Side-chain swaps in an antibody against a Ruminococcus protein

The target was a transposon-transfer assisting family protein from Ruminococcus, or possibly one domain of it: MKDFTVEELNFLCILRDIDRKDTINNIVEATPYIADDDVRKIGERLLVTLETMTDAEYNDISFDETFEE

The starting binder was an antibody Fv: VH: EVQLVQSGAEVKKPGESLKISCKGSGYDLTDLIIGWVRQMPGKGLEWMGIIDVSQNLTRYSPSFQGQVTISADKSITTAYLQWSSLKASDTAMYYCARVQRIYYALLLDLWGQGTLVTVSS VL: DIVMTQTPLSSPVTLGQPASISCRSSQSLVYGEDTNLLSWLQQRPGQPPRLLIYEASNRASGVPDRFSGSGAGTDFTLKISRVEAEDVGVYYCMQDFKYPFTFGGGTKVEIK

In silico complex, binder last:
């Protein structure tokens, strides 16, 4: 749940908002206009992840990732 | 190292269309995110919108929604800013900037050289 | 939209003396517990903007340590401890807390 792919983090960079619910709404509103099927699936996976996390977890999302871990 | 190279200055008349470009060059361009910023003559900076070039996912500033089109061609790592019908009030310097993620922040850490657009009758 | 207000509009400074630039936001820029989503940009005459400071107080790569950022919540300050000729330009604060991102009106630093 805490582990996002680079593609998911980039997607969030575009559509995130202060509140988890607003971010969910932004993704829902954007998804029908996404032509690339693989990108649309990234949005759909993010919706599941965001729906299942708490607001506290959402507020702790870090965009910085190292490739090595 | 990534560089952002913008297309050259444009002199246009009201009502004409225009598409300017911002090309990323360098390694690791698979996650290039570009923001567009307007600077009207003698004025400050204004956020226009953002695009993830590889995912072609765009978000406009409300002030610019419907006024411009932001698009990308990921095969050449290029973002575009486009007007269907220019107005004299579109006269400005237009910058592209890389939006970089770091911890909780989004930074404009790399800037193109700017494209001066002059619209006059 | 979050309004960013900068003061002063113009800051003429004697070479080698400090400069201090204020930025106030219309709402708090604190994300999570204590991360302030505020950047400072420098625009030298005839050049594109350049990132100086991010998260209110972190210097970007290659930025001299005479530049420092401080503040939290709604009130932020950029300080130049000893102004050099190359520091002439316009300085902007920017918030990335709430979309759309917004900029302050700018502060012109010049040598008097």
């Amino acid at each position: 749940m805490k582990d996002f792919t680079v593609e998911e983090l980039n997607f969030l960079c575009i559509l995130r908002d202060i509140d988890r619910k607003d971010t969910i709404n932004n993704i829902v509103e954007a998804t029908p206009y996404i032509a690339d099927d693989d990108v649309r699936k990234i949005g759909e996976r993010l919706l599941v992840t965001l729906e299942t996390m708490t607001d506290a977890e959402y507020n702790d999302i870090s965009f910085d990732e190292t490739f090595e871990e | 190292e990534v560089q952002l190279v913008q297309s050259g200055a444009e002199v246009k008349k009201p009502g004409e269309s225009l598409k300017i470009s911002c090309k990323g060059s360098g390694y690791d361009l698979t996650d290039l995110i570009i923001g567009w910023v307007r600077q009207m003559p003698g004025k400050g900076l204004e956020w226009m919108g953002i695009i993830d070039v590889s995912q072609n996912l765009t978000r406009y500033s409300p002030s610019f929604q419907g006024q411009v089109t932001i698009s990308a061609d990921k095969s050449i790592t290029t973002a575009y800013l486009q007007w269907s019908s220019l107005k004299a009030s579109d006269t400005a310097m237009y910058y592209c900037a890389r939006v970089q993620r770091i911890y909780y922040a989004l930074l404009l850490d790399l800037w193109g050289q700017g494209t001066l657009v002059t619209v006059s009758s | 939209d979050i309004v960013m207000t900068q003061t002063p509009l113009s800051s003429p400074v004697t070479l080698g003396q400090p400069a201090s630039i204020s930025c106030r936001s219309s709402q708090s820029l604190v994300y999570g517990e204590d991360t302030n989503l505020l950047s400072w940009l420098q625009q030298r005459p005839g050049q594109p903007p350049r990132l100086l400071i991010y998260e209110a107080s972190n210097r970007a790569s290659g930025v001299p340590d005479r530049f420092s950022g401080s503040g939290a919540g709604t009130d932020f300050t950029l300080k130049i401890s000893r102004v050099e000729a190359e520091d002439v330009g316009v300085y902007y604060c920017m918030q990335d807390f709430k979309y759309p991102f917004t900029f302050g009106g700018g502060t012109k630093v010049e040598i008097k």

Antibody residues are marked HC (heavy chain) or LC (light chain) and numbered sequentially along each chain; unmarked residues belong to the target. The site centered on a hydrophobic helical patch of Phe11, Cys13, Ile14 and Leu15, flanked by a loop carrying Arg16 and Ile18 and an acidic loop around Phe63. All structures were computer models, so the outcomes drawn from them were predictions rather than measurements. Each design was made from the best so far, called the baseline, and compared with it.

The first design swapped HC Gln55 to Lys and LC Lys98 to Glu, and it ranked lower. The glutamine had hydrogen-bonded to the Glu7 backbone and touched Val39, while LC Lys98 had rested against Ile18. The antibody now sat differently, with HC Lys55 in a salt bridge to Asp55 and LC Glu98 grazing Val48. The altered charges may have favored this other placement.

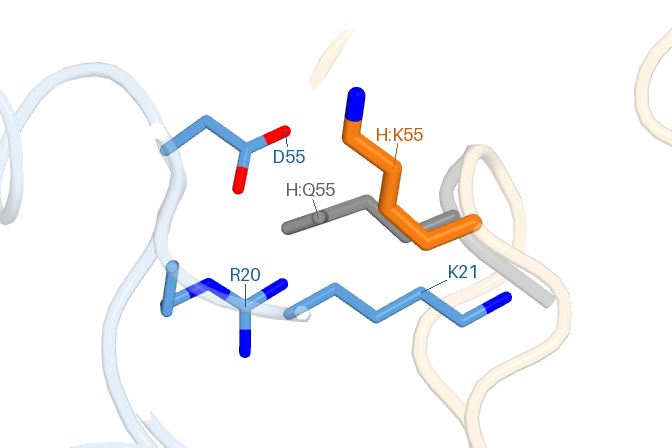
HC Gln55 to Lys near Arg20, Lys21 and Asp55, with the old binder laid onto the new pose (old side chain gray, new orange, target residues blue). In every panel, a dashed line is a polar contact in that particular model; only those that persist from model to model count as bonds in the text.

Swapping HC Ile33 to Asp and HC Arg59 to Ile left the next design far behind in the prediction. HC Ile33 had lain against Asn10 and Cys13, and the arginine had hydrogen-bonded to the Ile14 and Arg16 backbone. No reliable complex emerged, but a partly buried carboxylate and the loss of hydrogen-bond donors were both plausible costs.

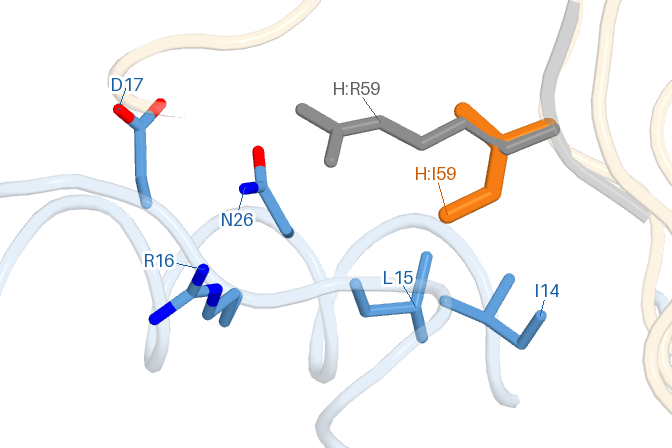
HC Arg59 to Ile, overlaid on the earlier pose near Ile14, Leu15 and Arg16.

HC Leu106 to Asp, together with LC Phe97 to Met, ranked far lower. The leucine had nestled against Cys13 and Phe63, and the phenylalanine against Ile18. The variant could not be placed with confidence. An acid in that nonpolar niche seemed the likelier problem, since methionine remained hydrophobic.

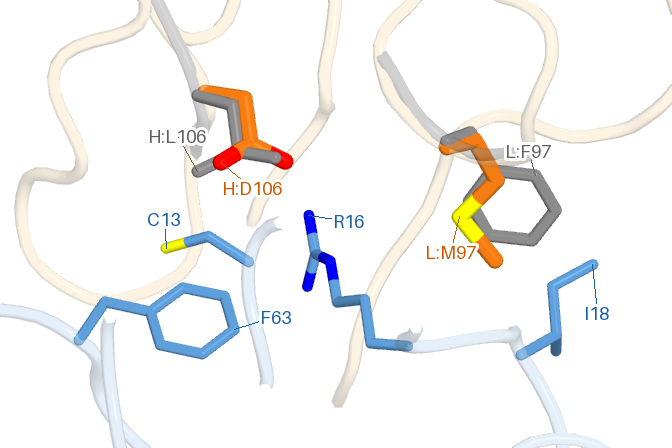
HC Leu106 to Asp and LC Phe97 to Met, overlaid on the earlier pose near Cys13, Ile18 and Phe63.

A design with HC Leu57 to Lys and LC Tyr31 to Phe was predicted to impair binding severely. The leucine had covered Phe11, Ile14, Leu15 and Ile34, a greasy surface poorly suited to a charge. The tyrosine had hydrogen-bonded to the Tyr58 backbone, which a phenylalanine side chain cannot do. Either change could have mattered, and the binding orientation became uncertain.

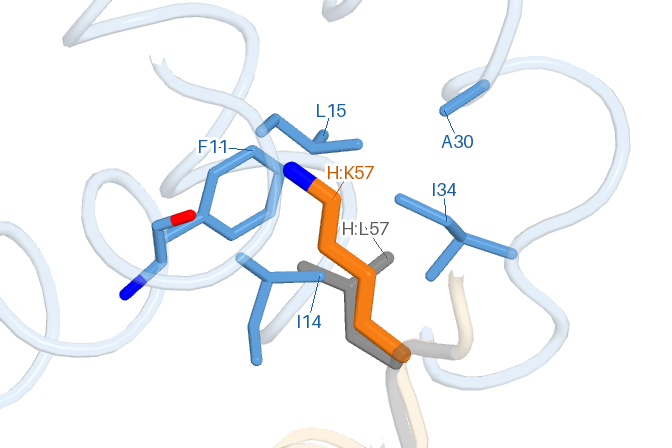
HC Leu57 to Lys, overlaid on the earlier pose near Phe11, Ile14, Leu15 and Ile34.

HC Asp28 to Arg with HC Tyr103 to Arg came out ahead, and both swaps entered the baseline. HC Arg103 kept the backbone pairing with Phe63 and the contact with Asp64, and added a hydrogen bond from its own backbone to Asp64. HC position 28 had no consistent contact before or after. Extra positive charge probably suited this acidic target, although the two contributions could not be separated.

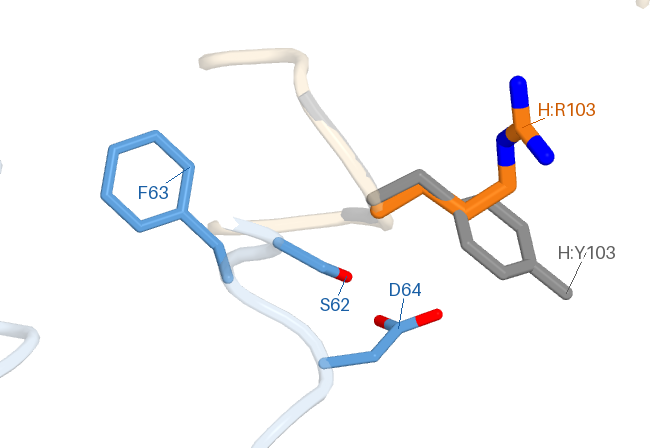
HC Tyr103 to Arg beside Ser62, Phe63 and Asp64.

Changing LC Phe97 to Val left the ranking about level, and the baseline kept phenylalanine. Both side chains touched Ile18, suggesting that this contact did not require an aromatic ring.

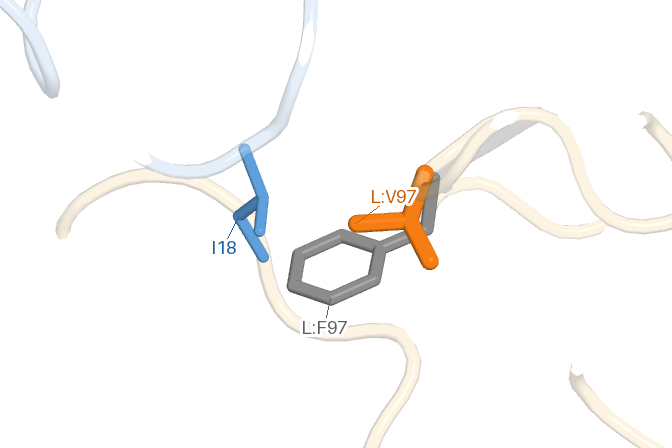
LC Phe97 to Val beside Ile18.

The next design, HC Ile33 to Val plus HC Arg103 to Tyr, ranked far lower. The shorter valine lost the contact with Asn10 and only brushed Ile14, whereas tyrosine kept the arginine's contacts. Elsewhere, HC Leu106 left Phe63, and hydrogen bonds to Asp60 and Tyr58 disappeared. Looser packing, reduced positive charge or both may have been responsible.

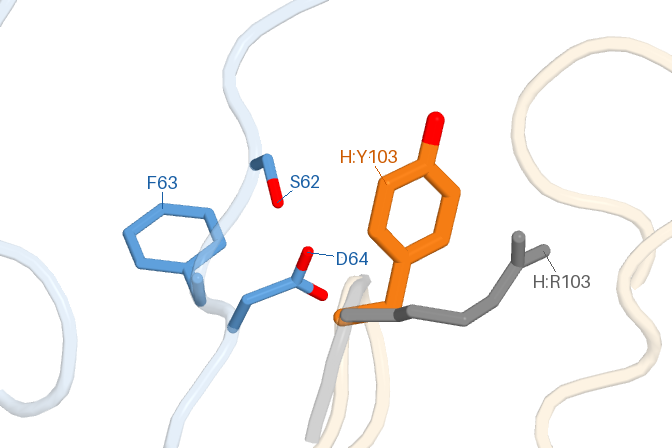
HC Arg103 to Tyr beside Ser62, Phe63 and Asp64.

On its own, HC Ile50 to Leu came out behind. Both isomers contacted Ile14, and HC Ile33 now reached it too, so the contacts did not explain the decline. Isoleucine, which branches nearer the backbone, may simply have fitted better.

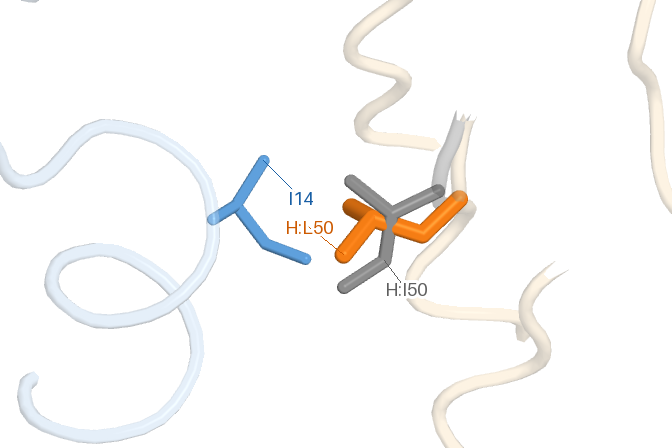
HC Ile50 to Leu beside Ile14.

The single swap of HC Asp52 to Ala was predicted to improve binding and was carried forward. Both residues lay against Ile14, but alanine presumably spared the cost of stripping water from a carboxylate beside a hydrocarbon. HC Gln55 gained contact with Phe11 and a hydrogen bond to its backbone, and HC Leu106 traded Phe63 for Arg16. The improvement came even though HC Tyr104 let go of Asp60 and Ser62.

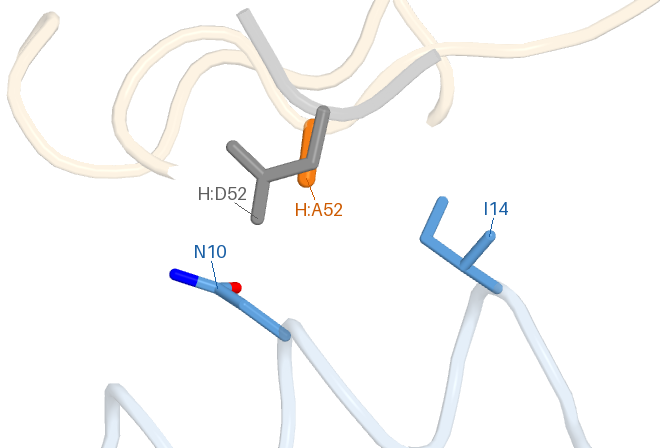
HC Asp52 to Ala beside Asn10 and Ile14.

With HC Ile50 to Val and HC Arg59 to Asp, the design fell far behind. Valine still met Ile14, but aspartate scarcely reached it and lost the arginine's hydrogen bonds to the Ile14 and Arg16 backbone, along with its Leu15 contact. Backbone carbonyls need donors, which a carboxylate lacks, so this was probably the greater cost. New LC contacts with Arg16 and Cys13 did not compensate.

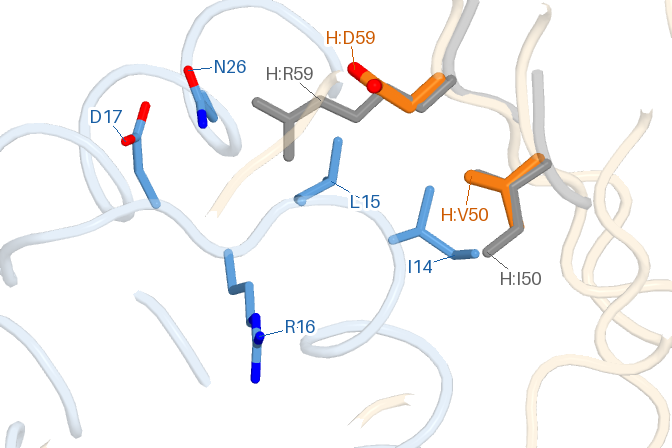
HC Arg59 to Asp and HC Ile50 to Val near Ile14, Leu15 and Arg16.

Combining HC Arg59 to Gln with HC Arg101 to Leu gave a much lower ranking. Glutamine retained only the hydrogen bond to the Ile14 backbone. Leucine still touched Phe63 but gave up Cys13 and the hydrogen bonds to Asn10 and the Phe63 backbone. Both swaps sacrificed reach, donors and positive charge, any of which might have mattered.

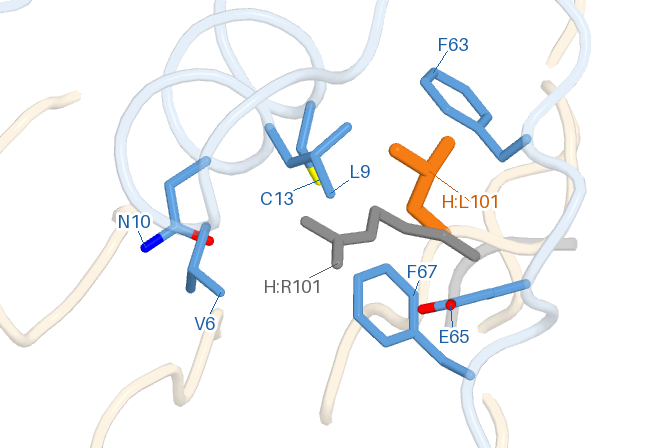
HC Arg101 to Leu near Asn10, Cys13, Phe63 and Glu65.

HC Asp31 to Asn with LC Phe97 to Leu ranked higher and became the baseline. The aspartate had sat near the like charge of Glu65, whereas neutral asparagine lightly touched Val6, Asn10, Glu65 and Thr66. Leucine preserved the Ile18 contact. Relief of repulsion was a plausible explanation, although neither swap was tested alone.

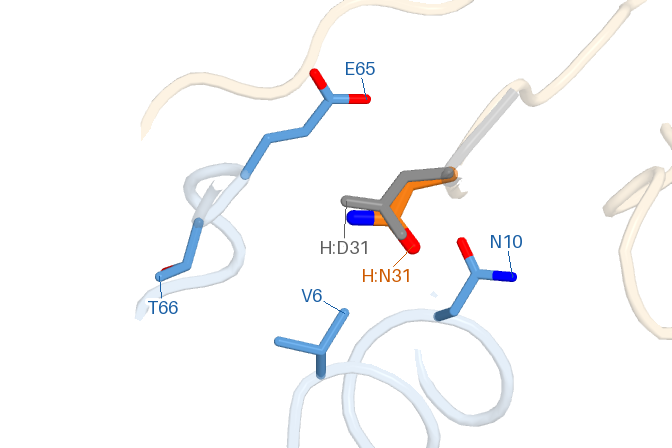
HC Asp31 to Asn near Val6, Asn10, Glu65 and Thr66.

Swapping HC Ile33 to Val and HC Leu106 to His was predicted to impair binding greatly. Valine kept Cys13 but lost Ile14. Histidine replaced the leucine's close fit against Cys13 and Arg16 with a hydrogen bond to the Cys13 backbone, while bonds to the Phe11 and Leu15 backbone vanished elsewhere. The new polar contact apparently could not repay these losses.

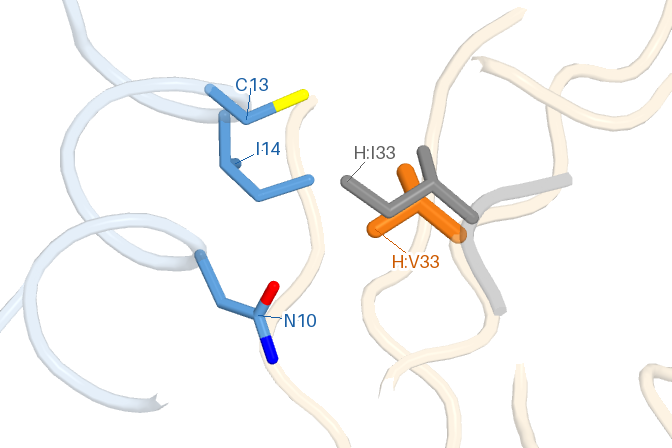
HC Ile33 to Val beside Asn10, Cys13 and Ile14.

A design carrying HC Leu57 to Phe and LC Tyr99 to Ala came out far behind. Phenylalanine covered the same hydrophobic residues as leucine, but nearby HC Gln55 lost its hydrogen bonds to the Glu7 and Phe11 backbone, perhaps displaced by the larger ring. Alanine also removed the tyrosine's bond to the Cys13 backbone, another possible cause.

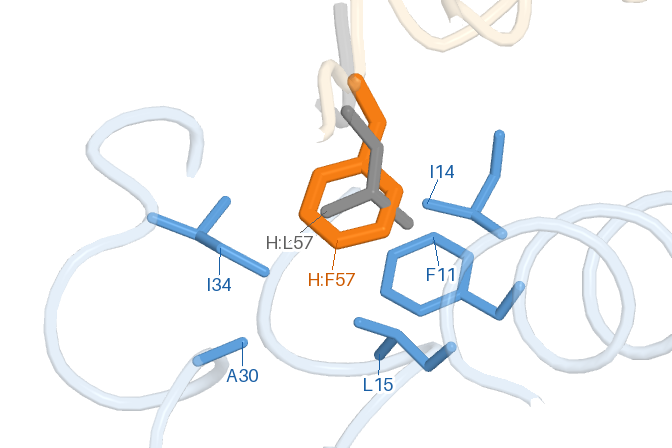
HC Leu57 to Phe near Phe11, Ile14, Leu15 and Ile34.

HC Asn31 to Asp, paired with HC Gln55 to Tyr, ranked far lower. Both new residues hydrogen-bonded to Asn10, but the glutamine's bonds to the Glu7 and Phe11 backbone were gone, and HC Tyr104 no longer lay against Arg16 and Phe63. Returning an acid to the neighborhood of Glu65 may have added to the cost.

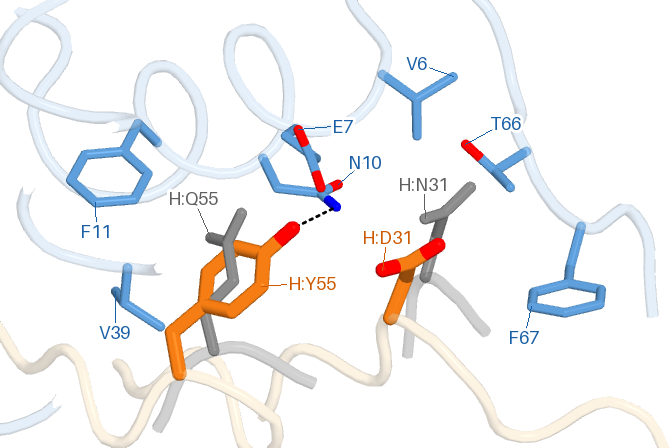
HC Gln55 to Tyr and HC Asn31 to Asp near Glu7, Asn10, Phe11 and Val39.

HC Arg101 to Thr with HC Arg103 to Val landed far behind in the prediction. Threonine touched Phe63 but lost the bond to its backbone and the contacts with Cys13 and Glu65. Valine kept the backbone pairing with Phe63 but not the bond to Asp64. Two short, neutral side chains probably complemented the acidic loop poorly.

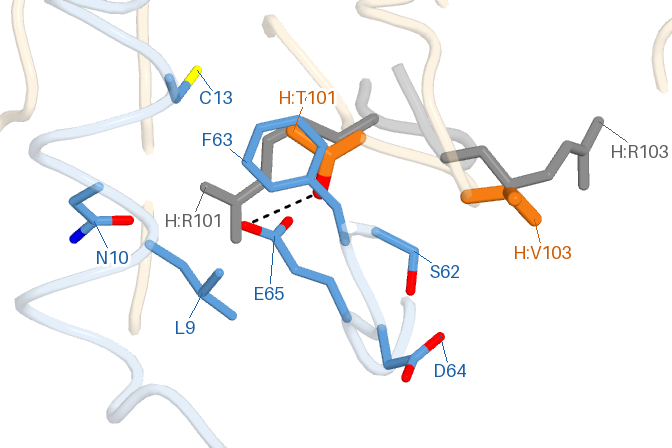
HC Arg101 to Thr and HC Arg103 to Val near Cys13, Phe63, Asp64 and Glu65.

The best design overall carried HC Asp28 to Arg, HC Asp31 to Asn, HC Asp52 to Ala, HC Tyr103 to Arg and LC Phe97 to Leu: VH: EVQLVQSGAEVKKPGESLKISCKGSGYRLTNLIIGWVRQMPGKGLEWMGIIAVSQNLTRYSPSFQGQVTISADKSITTAYLQWSSLKASDTAMYYCARVQRIRYALLLDLWGQGTLVTVSS VL: DIVMTQTPLSSPVTLGQPASISCRSSQSLVYGEDTNLLSWLQQRPGQPPRLLIYEASNRASGVPDRFSGSGAGTDFTLKISRVEAEDVGVYYCMQDLKYPFTFGGGTKVEIK

It ranked far higher than the start, and in its confidently modeled interface HC Arg28 formed a salt bridge with Glu69.

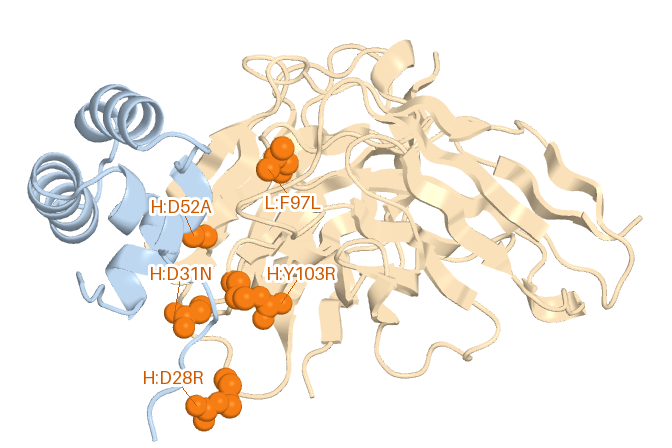
The final complex, with the target pale blue, the binder pale orange and the side chains that differ from the start as orange spheres.

The predictions favored an aliphatic center over Cys13, Ile14 and their neighbors, made of HC Ile33, HC Ile50, HC Ala52, HC Leu57 and HC Leu106. Around it they favored hydrogen bonds to the target's backbone from HC Gln55, HC Arg59, HC Arg101 and LC Tyr99. Toward the acidic loop, the preferred designs had arginine at HC positions 28, 101 and 103 and a neutral amide at HC position 31, while LC position 97 accepted several hydrophobic side chains against Ile18. Most of these preferences were inferred from paired swaps, as only HC positions 50 and 52 and LC position 97 were varied alone. On that evidence, the changes to avoid were putting charge on the hydrophobic patch, reshaping the isoleucines and leucines that covered it, placing an acid near Glu65, and removing donors to the target's backbone.